Researcher: How can an antibody cover exposed hydrophobic side chains while satisfying the lysines and aspartates beside them? That is the problem at this helix-and-strand site on a bacterial ABM domain-containing protein.

The target is: MHRIAKIKVDAKQLDVYKSLLNEQMNTAIKVEPGVLSYTAVADKKDATSIIIFEVYASVEAYQSHILTPHFKKYKDAVKDMVLSLELIDTDVVCQAKKENF

The starting antibody Fv is: VH: EVQLVQSGAEVKKPGASVKVSCKASGYTFTNRNMHWVRQAPGQGLEWIGYIDLSKRKTTYRRKFQGRVTMTADTSTSTVYMELSSLRSEDTAVYYCARGDVISGRLAYWGQGTLVTVSS VL: DVQVTQSPSSLSASVGDRVTITCRSSQSLDFLDGFPGLSWYLHKPGKAPQLLIYEVIYQDSGVPDRFSGSGSGTDFTLTISSLQPEDFATYYCQQFSNGRSTFGQGTKVEIK

Folding the sequences together gives this model.
């Protein structure tokens, strides 16, 4: 399951938001076998516009992920920092990386 | 702290209009939506509509189209809801509630404004 | 417009009981943009409504763990695992989709 999240963040809370996002993403990778990859980036022209590339082993892995204590903690902590959220379900066209990337 | 403070109770005659205010504090006023919800005596909650303060766009429930107007004054962080051509059925407590653009959740509510329509 | 219908309209229960309230939407609340806008509220006379659950499953801040939400598609459930004296109130589900919202008709939970 490959998905894109587009997030707009309140500028006054951006640093706190990024810290909370970083903590959630690293925890998920460490403890959830079904969370395969996260890449979060910010637009250089607008640091409050964040895009996340998400890879889950299956739909069931994603459904399990959103019920975890660390995701629920993140969701609750950032609920007033997020100004918009768009989730785009995708089909893979290509996924390539160097072996030691 | 997010706070929504509404104007006081109103008594109106049928055919009149009422304008209820909702003053917001504790957040960036133009980043969120403001919804209006009412409850008539003995009835459930009824969604009236919202104003998107970032896009300056309003959306009303069809039943209220043509009778309701929502406006905002960004200099005072205040939203207004005006309901015209009042009927006895419009007797209700009117709430403002801050909305999340994404999920439509209404986590912060004003204290409510009783509007009574009687002859 | 998407309509939501709650069941039951009222119920009587005792402190300590498990209470289940259902909300059925007239259309599937599938993830257009990735999540269903389905929320649950508690409302007592003379007070503003209180948000309990948002996005089907998430508790709002300060909401006790005895409140939980579940469901998908058209069928959604609020569960109170062990009813407390302060939980006697009217409960509402709310959907938000396509920029519009509707509330269920309410479920009144009364002491037996």
């Amino acid at each position: 399951m490959h998905r894109i999240a587009k997030i707009k963040v309140d500028a006054k809370q951006l640093d706190v938001y990024k810290s909370l996002l970083n903590e959630q993403m690293n925890t998920a990778i460490k403890v959830e076998p079904g969370v395969l990859s996260y890449t979060a980036v910010a637009d250089k022209k607008d640091a409050t516009s964040i895009i996340i590339f998400e890879v889950y082993a299956s739909v069931e892995a994603y459904q399990s992920h959103i019920l975890t204590p660390h995701f629920k903690k993140y969701k609750d902590a950032v609920k007033d920092m997020v100004l918009s959220l768009e989730l785009i379900d995708t089909d893979v066209v290509c996924q390539a990386k160097k072996e030691n990337f | 702290e997010v706070q929504l403070v509404q104007s006081g109770a109103e008594v109106k005659k049928p055919g009149a209009s009422v304008k209820v205010s909702c003053k917001a504090s504790g957040y960036t006023f133009t980043n969120r939506n403001m919804h209006w919800v009412r409850q008539a005596p003995g009835q459930g909650l009824e969604w009236i509509g919202y104003i998107d303060l970032s896009k300056r766009k309003t959306t009303y429930r069809r039943k209220f189209q043509g009778r309701v107007t929502m406006t905002a004054d960004t200099s005072t962080s205040t939203v207004y809801m005006e309901l015209s051509s009042l009927r006895s059925e419009d007797t209700a407590v009117y709430y403002c509630a801050r909305g999340d653009v994404i999920s439509g959740r209404l986590a912060y509510w004003g204290q409510g404004t009783l509007v009574t329509v009687s002859s | 417009d998407v309509q939501v219908t709650q069941s039951p309209s009222s119920l009587s229960a005792s402190v300590g009981d498990r209470v289940t309230i259902t909300c059925r939407s007239s259309q599937s609340l599938d993830f257009l943009d990735g999540f269903p806008g389905l929320s649950w509220y508690l409302h007592k006379p003379g007070k503003a409504p209180q948000l309990l659950i948002y996005e089907v499953i998430y508790q709002d801040s300060g909401v006790p763990d005895r409140f939980s939400g579940s469901g998908s598609g058209t069928d959604f459930t609020l569960t109170i695992s062990s009813l407390q004296p302060e939980d006697f109130a009217t409960y509402y589900c709310q959907q938000f989709s396509n920029g519009r919202s509707t509330f269920g008709q309410g479920t009144k939970v009364e002491i037996k």

Modeller: All structures and binding outcomes here are computed, not measured. H: and L: mark the antibody's heavy and light chains, each numbered sequentially, and target residues have no prefix. Each mutant is made from, and compared with, the incumbent, the best design so far.

Researcher: True or false: H:I102M with L:D33L changes binding very little.

Modeller: False; predicted binding improves, making this the incumbent. H:Met102 covers Val82, Ser84 and Leu85, as isoleucine did. L:Leu33 trades the aspartate's backbone hydrogen bond with Leu87 for packing against Asp89, and L:Phe35 gains contact with Ile66. Removing a negative charge near Glu86 may help, though neither replacement is tested alone.

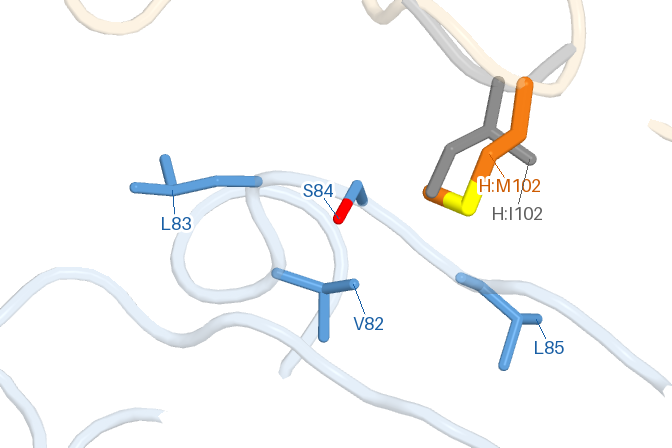
H:I102M is shown by Val82, Ser84 and Leu85, with the old side chain gray, the new orange and target residues blue. Throughout, dashed lines are the polar contacts of just the one model drawn; the description keeps to bonds found in a majority of the models.

Researcher: Would you keep L:V56A or drop it?

Modeller: Keep it; modelled binding improves. Neither side chain holds a target contact, and H:Arg32 loses a hydrogen bond to the Val82 backbone, so the contacts don't explain the gain.

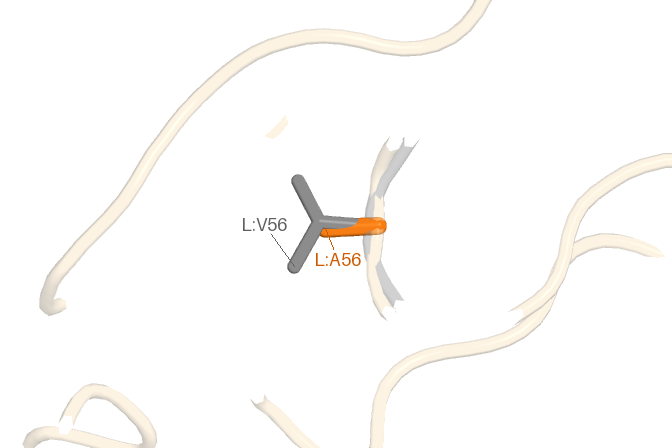
L:V56A is shown with no target residue close enough to draw.

Researcher: Classify H:T28M with L:L33N: enhancing, neutral or detrimental?

Modeller: Detrimental to predicted affinity. L:Leu33, whose placement varies between predictions, here lies against Met1, Val59 and Tyr62, with backbone hydrogen bonds to Arg3 and Tyr62. Asparagine engages Leu87 instead, perhaps sacrificing nonpolar burial. H:Met28 also loses threonine's faint contact with Lys12.

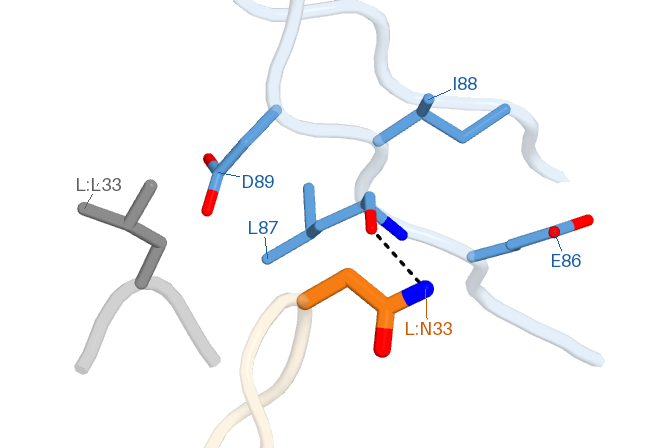
L:L33N appears near Leu87 and Asp89, with the old binder overlaid on the new pose.

Researcher: Is H:R32K with L:G34F better, worse or the same?

Modeller: Far worse in the prediction. H:Arg32 bonded to the Asp80 backbone, and L:Gly34 grazed Leu87. The mutant cannot be placed reliably, so blaming lysine's shorter reach or phenylalanine's bulk would be guesswork.

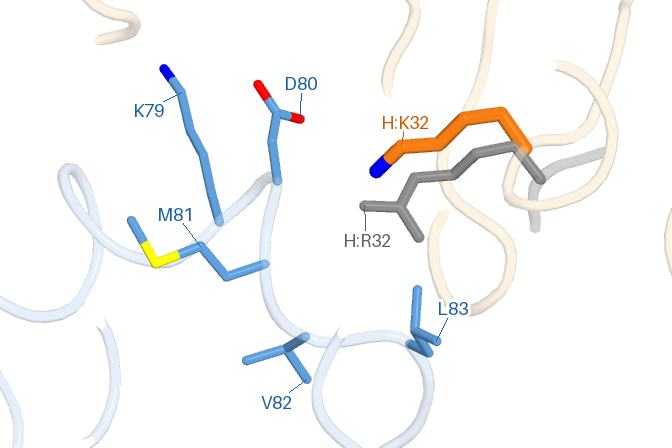
H:R32K is shown near Lys79, Asp80 and Val82.

Researcher: Is the combination of H:V101P, H:R105S and L:I57L an upgrade?

Modeller: Yes, a predicted upgrade, and all three stay. Serine gives up H:Arg105's salt bridge to Asp80 and its contacts with Lys79. However, H:Arg32 now lies against Asp80 and bonds to the Lys79 and Val82 backbones, possibly compensating. The other two positions still make only glancing contacts, though proline may stiffen its loop.

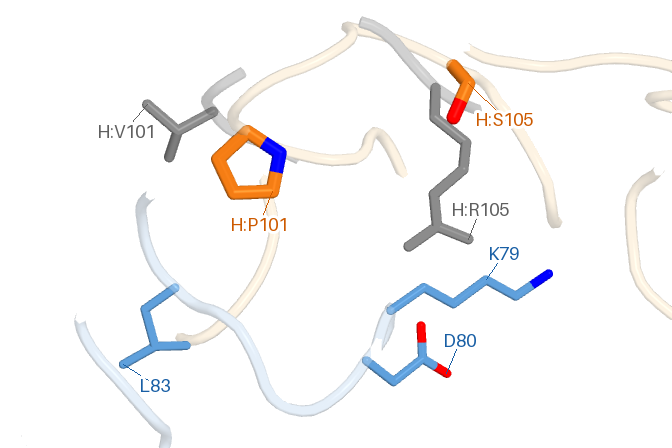
H:R105S and H:V101P appear with Lys79, Asp80 and Leu83.

Researcher: Would a mutant with H:P101S, L:L33I and L:Y54R bind less well?

Modeller: Yes, it is expected to. L:Tyr54 rested against Lys75 and Lys79; arginine keeps only Lys79 and brings a like charge close, plausibly a penalty. L:Ile33 loses leucine's packing, and H:Arg32 lets go of Asp80. A new hydrogen bond from H:Ser101 to the Leu83 backbone apparently cannot compensate.

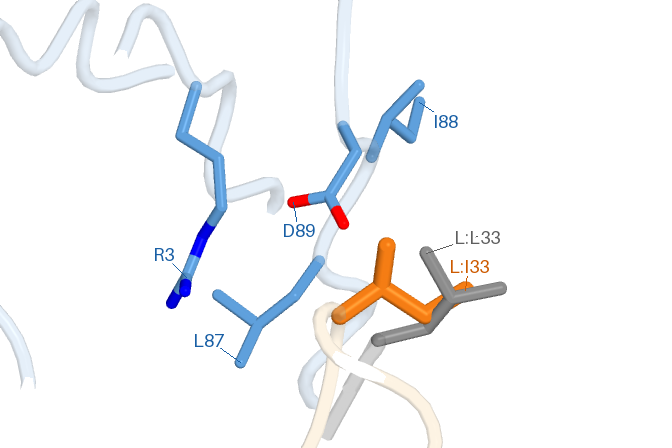
L:L33I is shown with Arg3, Leu87 and Asp89.

Researcher: True or false: H:R98Y changes binding very little.

Modeller: False; computed binding deteriorates sharply. H:Arg98's salt bridge with Asp80 disappears, and tyrosine finds no lasting partner. H:Asn31 and H:Arg32 lose hydrogen bonds too, suggesting that the charge pair anchors the surrounding network.

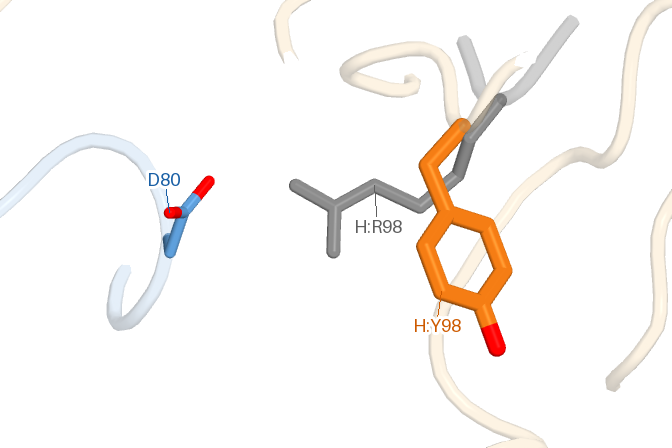
H:R98Y is shown beside Asp80.

Researcher: Would you keep H:M102V with L:F31P?

Modeller: Keep it; predicted binding improves. Valine retains Ser84 and Leu85 but loses Val82, while H:Pro101 settles against Leu83 and L:Leu33 against Val59. The compact side chain may allow a closer fit. L:Pro31, like the phenylalanine, has no stable contact but could shape its loop.

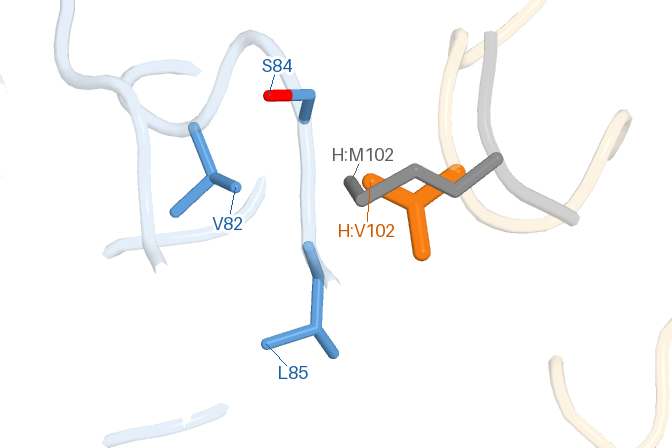
H:M102V appears with Val82, Ser84 and Leu85.

Researcher: How would you classify H:D52N with H:S54E?

Modeller: Neutral for modelled affinity, so the incumbent stands. Neither position engages the target before or after, probably why moving the charge matters little.

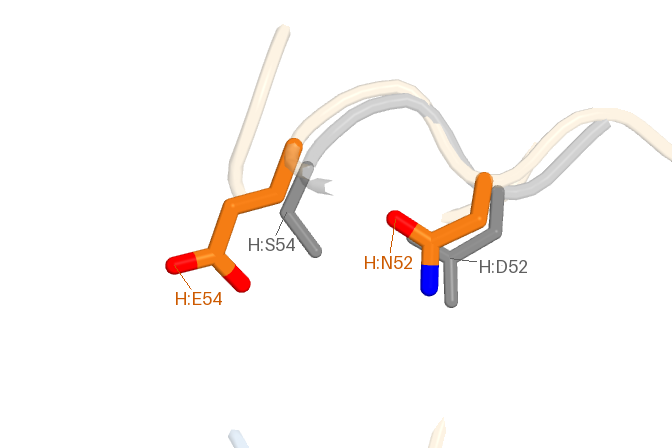
H:D52N and H:S54E appear with no target residue in drawing range.

Researcher: Is the mutant with H:L53P, H:A107G and L:F35K better, worse or the same?

Modeller: Worse, by prediction. L:Phe35 covers Ile66, Phe71, Leu85 and Leu87, whereas lysine only brushes Leu85. A charged group probably suits this hydrophobic patch poorly. The heavy-chain positions had little or no contact, but proline and glycine could alter their loops.

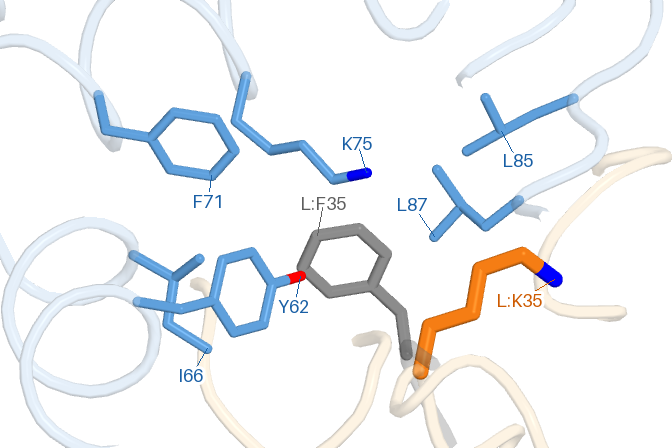
L:F35K is shown among Ile66, Phe71, Leu85 and Leu87.

Researcher: Is H:D52N with H:D100N an upgrade?

Modeller: No, more of a predicted sidegrade, and it isn't kept. H:Asn100 bonds to the backbone of Lys79, a residue the aspartate only grazed. Meanwhile H:Arg32 loses its Lys79 and Val82 bonds and its Asp80 packing, perhaps cancelling the gain. H:Asn52 stays out of contact.

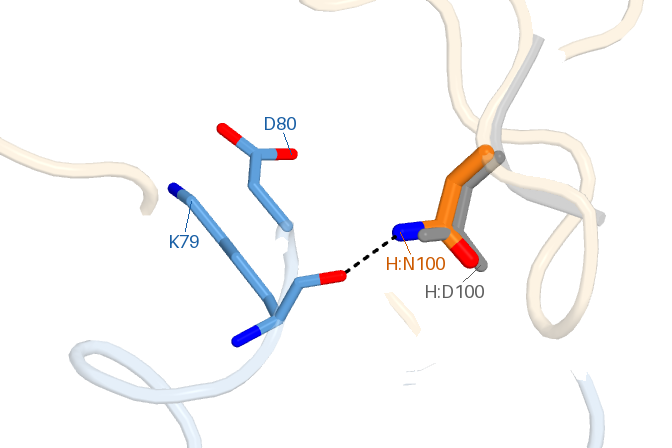
H:D100N is shown beside Lys79 and Asp80.

Researcher: Would H:R32I, H:Y108W and L:L33N together weaken binding?

Modeller: Yes, modelled binding weakens. Isoleucine cannot donate H:Arg32's hydrogen bonds to the Lys79, Asp80 and Val82 backbones, and tryptophan loses H:Tyr108's bond to Asp80. L:Asn33 gains Asp89 but loses Val59. Any of these could contribute.

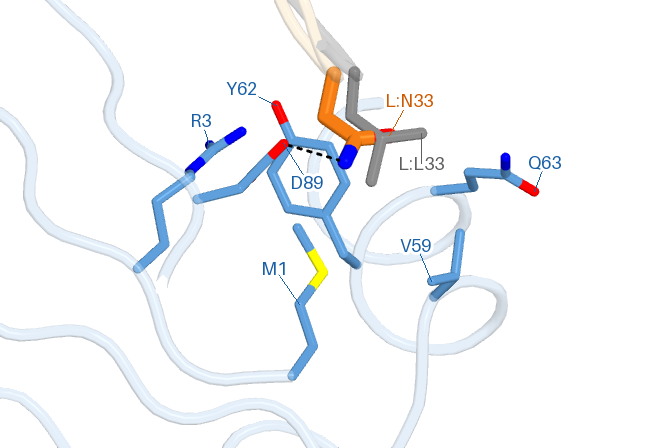
L:L33N appears with Met1, Arg3, Val59, Tyr62 and Asp89.

Researcher: True or false: H:R32L with L:Y54Q makes little difference.

Modeller: False; predicted binding falls steeply. Leucine keeps none of H:Arg32's contacts, and glutamine merely skims Lys79 where L:Tyr54's ring lay against both Lys75 and Lys79. Loosening both chains' hold on this helical stretch may explain the size of the loss.

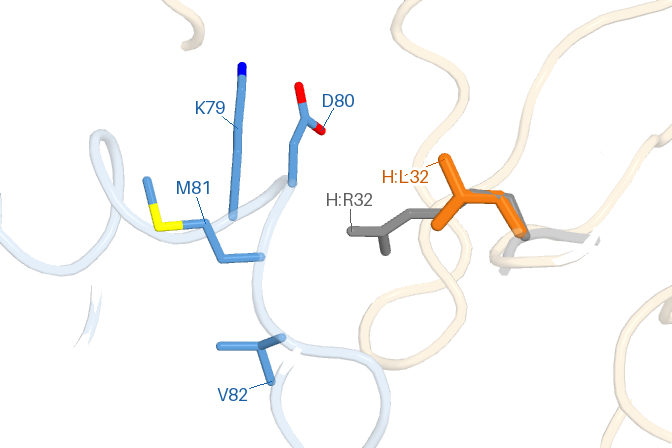
H:R32L is shown near Lys79, Asp80 and Val82.

Researcher: Keep or drop H:D100N with H:S103T?

Modeller: Either way; computed binding hardly shifts, so the incumbent remains. H:Asn100 again gains the Lys79 backbone while H:Arg32 loses it, along with its Val82 bond and Asp80 packing. The arginine now pairs with Asp10, without evident net benefit. H:Thr103, like serine, makes no persistent contact.

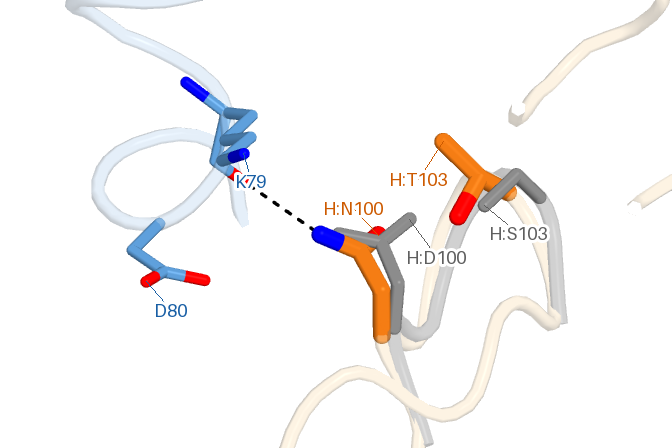
H:D100N and H:S103T appear with Lys79 and Asp80.

Researcher: Classify H:R32H with H:D100N: enhancing, neutral or detrimental?

Modeller: Enhancing for predicted affinity, and both are carried forward. Histidine keeps the Asp80 packing without arginine's backbone bonds, while H:Asn100 bonds to the Lys79 backbone. H:Val102 gains Val82 and L:Ser61 gains Lys79, although H:Tyr108 loses Asp80. H:D100N gave no net gain alongside arginine, so histidine may be the more compatible neighbour, but it is never tested alone.

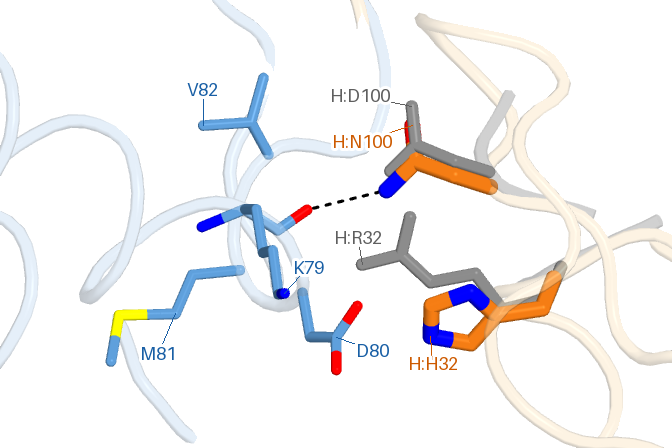
H:R32H and H:D100N appear with Lys79, Asp80 and Val82.

Researcher: Is L:Y58N better, worse or the same?

Modeller: Worse, as modelled. L:Tyr58 bonds to the Ile66 backbone and lies against Phe71, Lys72 and Lys75. Asparagine scarcely reaches the lysines, and L:Tyr54 also loses Lys75. The position seems to need the ring's reach and broad surface.

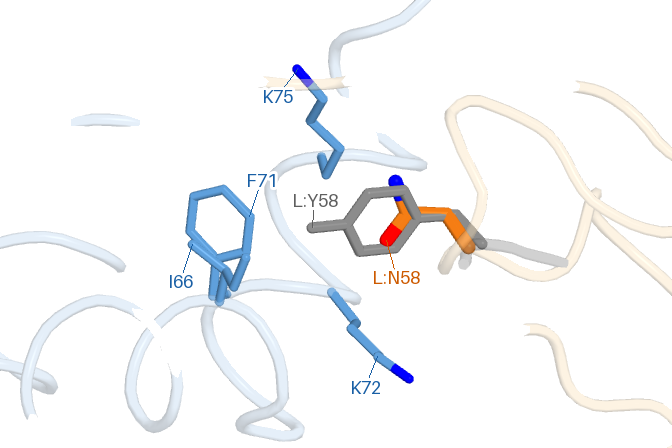
L:Y58N is shown with Ile66, Phe71, Lys72 and Lys75.

Researcher: Is L:F35W with L:S61R an upgrade?

Modeller: No, a predicted downgrade. Tryptophan keeps Leu85 and Leu87 but loses Ile66 and Phe71, suggesting that the larger ring fits poorly. L:Arg61 forms a salt bridge with Asp76 but forfeits serine's bond to Lys79, so either replacement could be responsible.

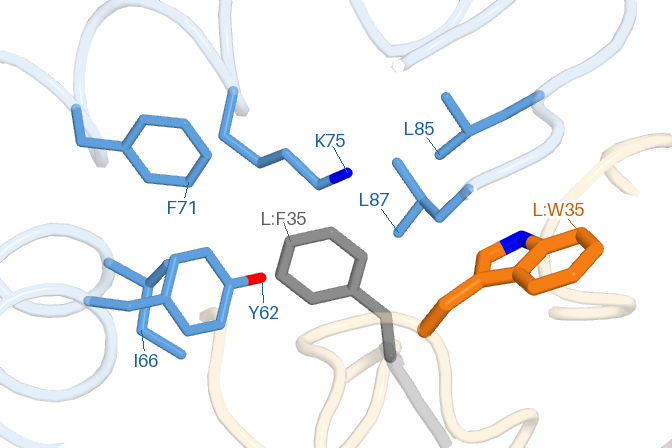
L:F35W is shown among Ile66, Phe71, Leu85 and Leu87.

Researcher: Which design comes out best overall?

Modeller: The incumbent carrying H:R32H, H:D100N, H:V101P, H:I102V, H:R105S, L:F31P, L:D33L, L:V56A and L:I57L. It is predicted to bind far better than the start, with a confidently modelled interface.

Its sequence is: VH: EVQLVQSGAEVKKPGASVKVSCKASGYTFTNHNMHWVRQAPGQGLEWIGYIDLSKRKTTYRRKFQGRVTMTADTSTSTVYMELSSLRSEDTAVYYCARGNPVSGSLAYWGQGTLVTVSS VL: DVQVTQSPSSLSASVGDRVTITCRSSQSLDPLLGFPGLSWYLHKPGKAPQLLIYEALYQDSGVPDRFSGSGSGTDFTLTISSLQPEDFATYYCQQFSNGRSTFGQGTKVEIK

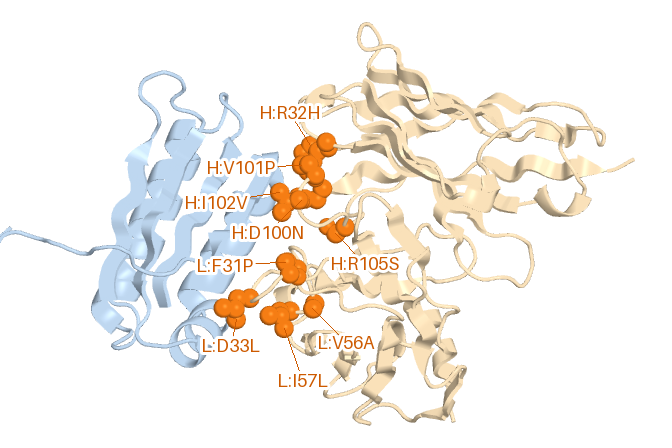
The final complex shows the target pale blue, the binder pale orange and side chains that differ from the start as orange spheres.

Researcher: What does this target want from a binder?

Modeller: The clearest preferences in the predictions are H:Arg98, a positive partner for Asp80, and L:Tyr58, a hydrogen-bonding aromatic against the helices. Each is supported by a single replacement, as is L:Ala56, whose benefit is unexplained.

Less directly, the predictions favor nonpolar cover for the hydrophobic surface: L:Phe35 between helix and strand, compact H:Pro101 and H:Val102 along Val82 to Leu85, and L:Leu33 near Val59. They also favor L:Tyr54 against the lysines, and H:His32 on Asp80 with H:Asn100 bonding to the Lys79 backbone. L:Glu55 and L:Asp60 form salt bridges with Lys75 and Lys79, though neither is varied.

The predictions argue against charge or extra bulk in place of L:Phe35, a positive charge in place of L:Tyr54, aliphatic residues in place of H:His32, and above all losing H:Arg98's salt bridge to Asp80.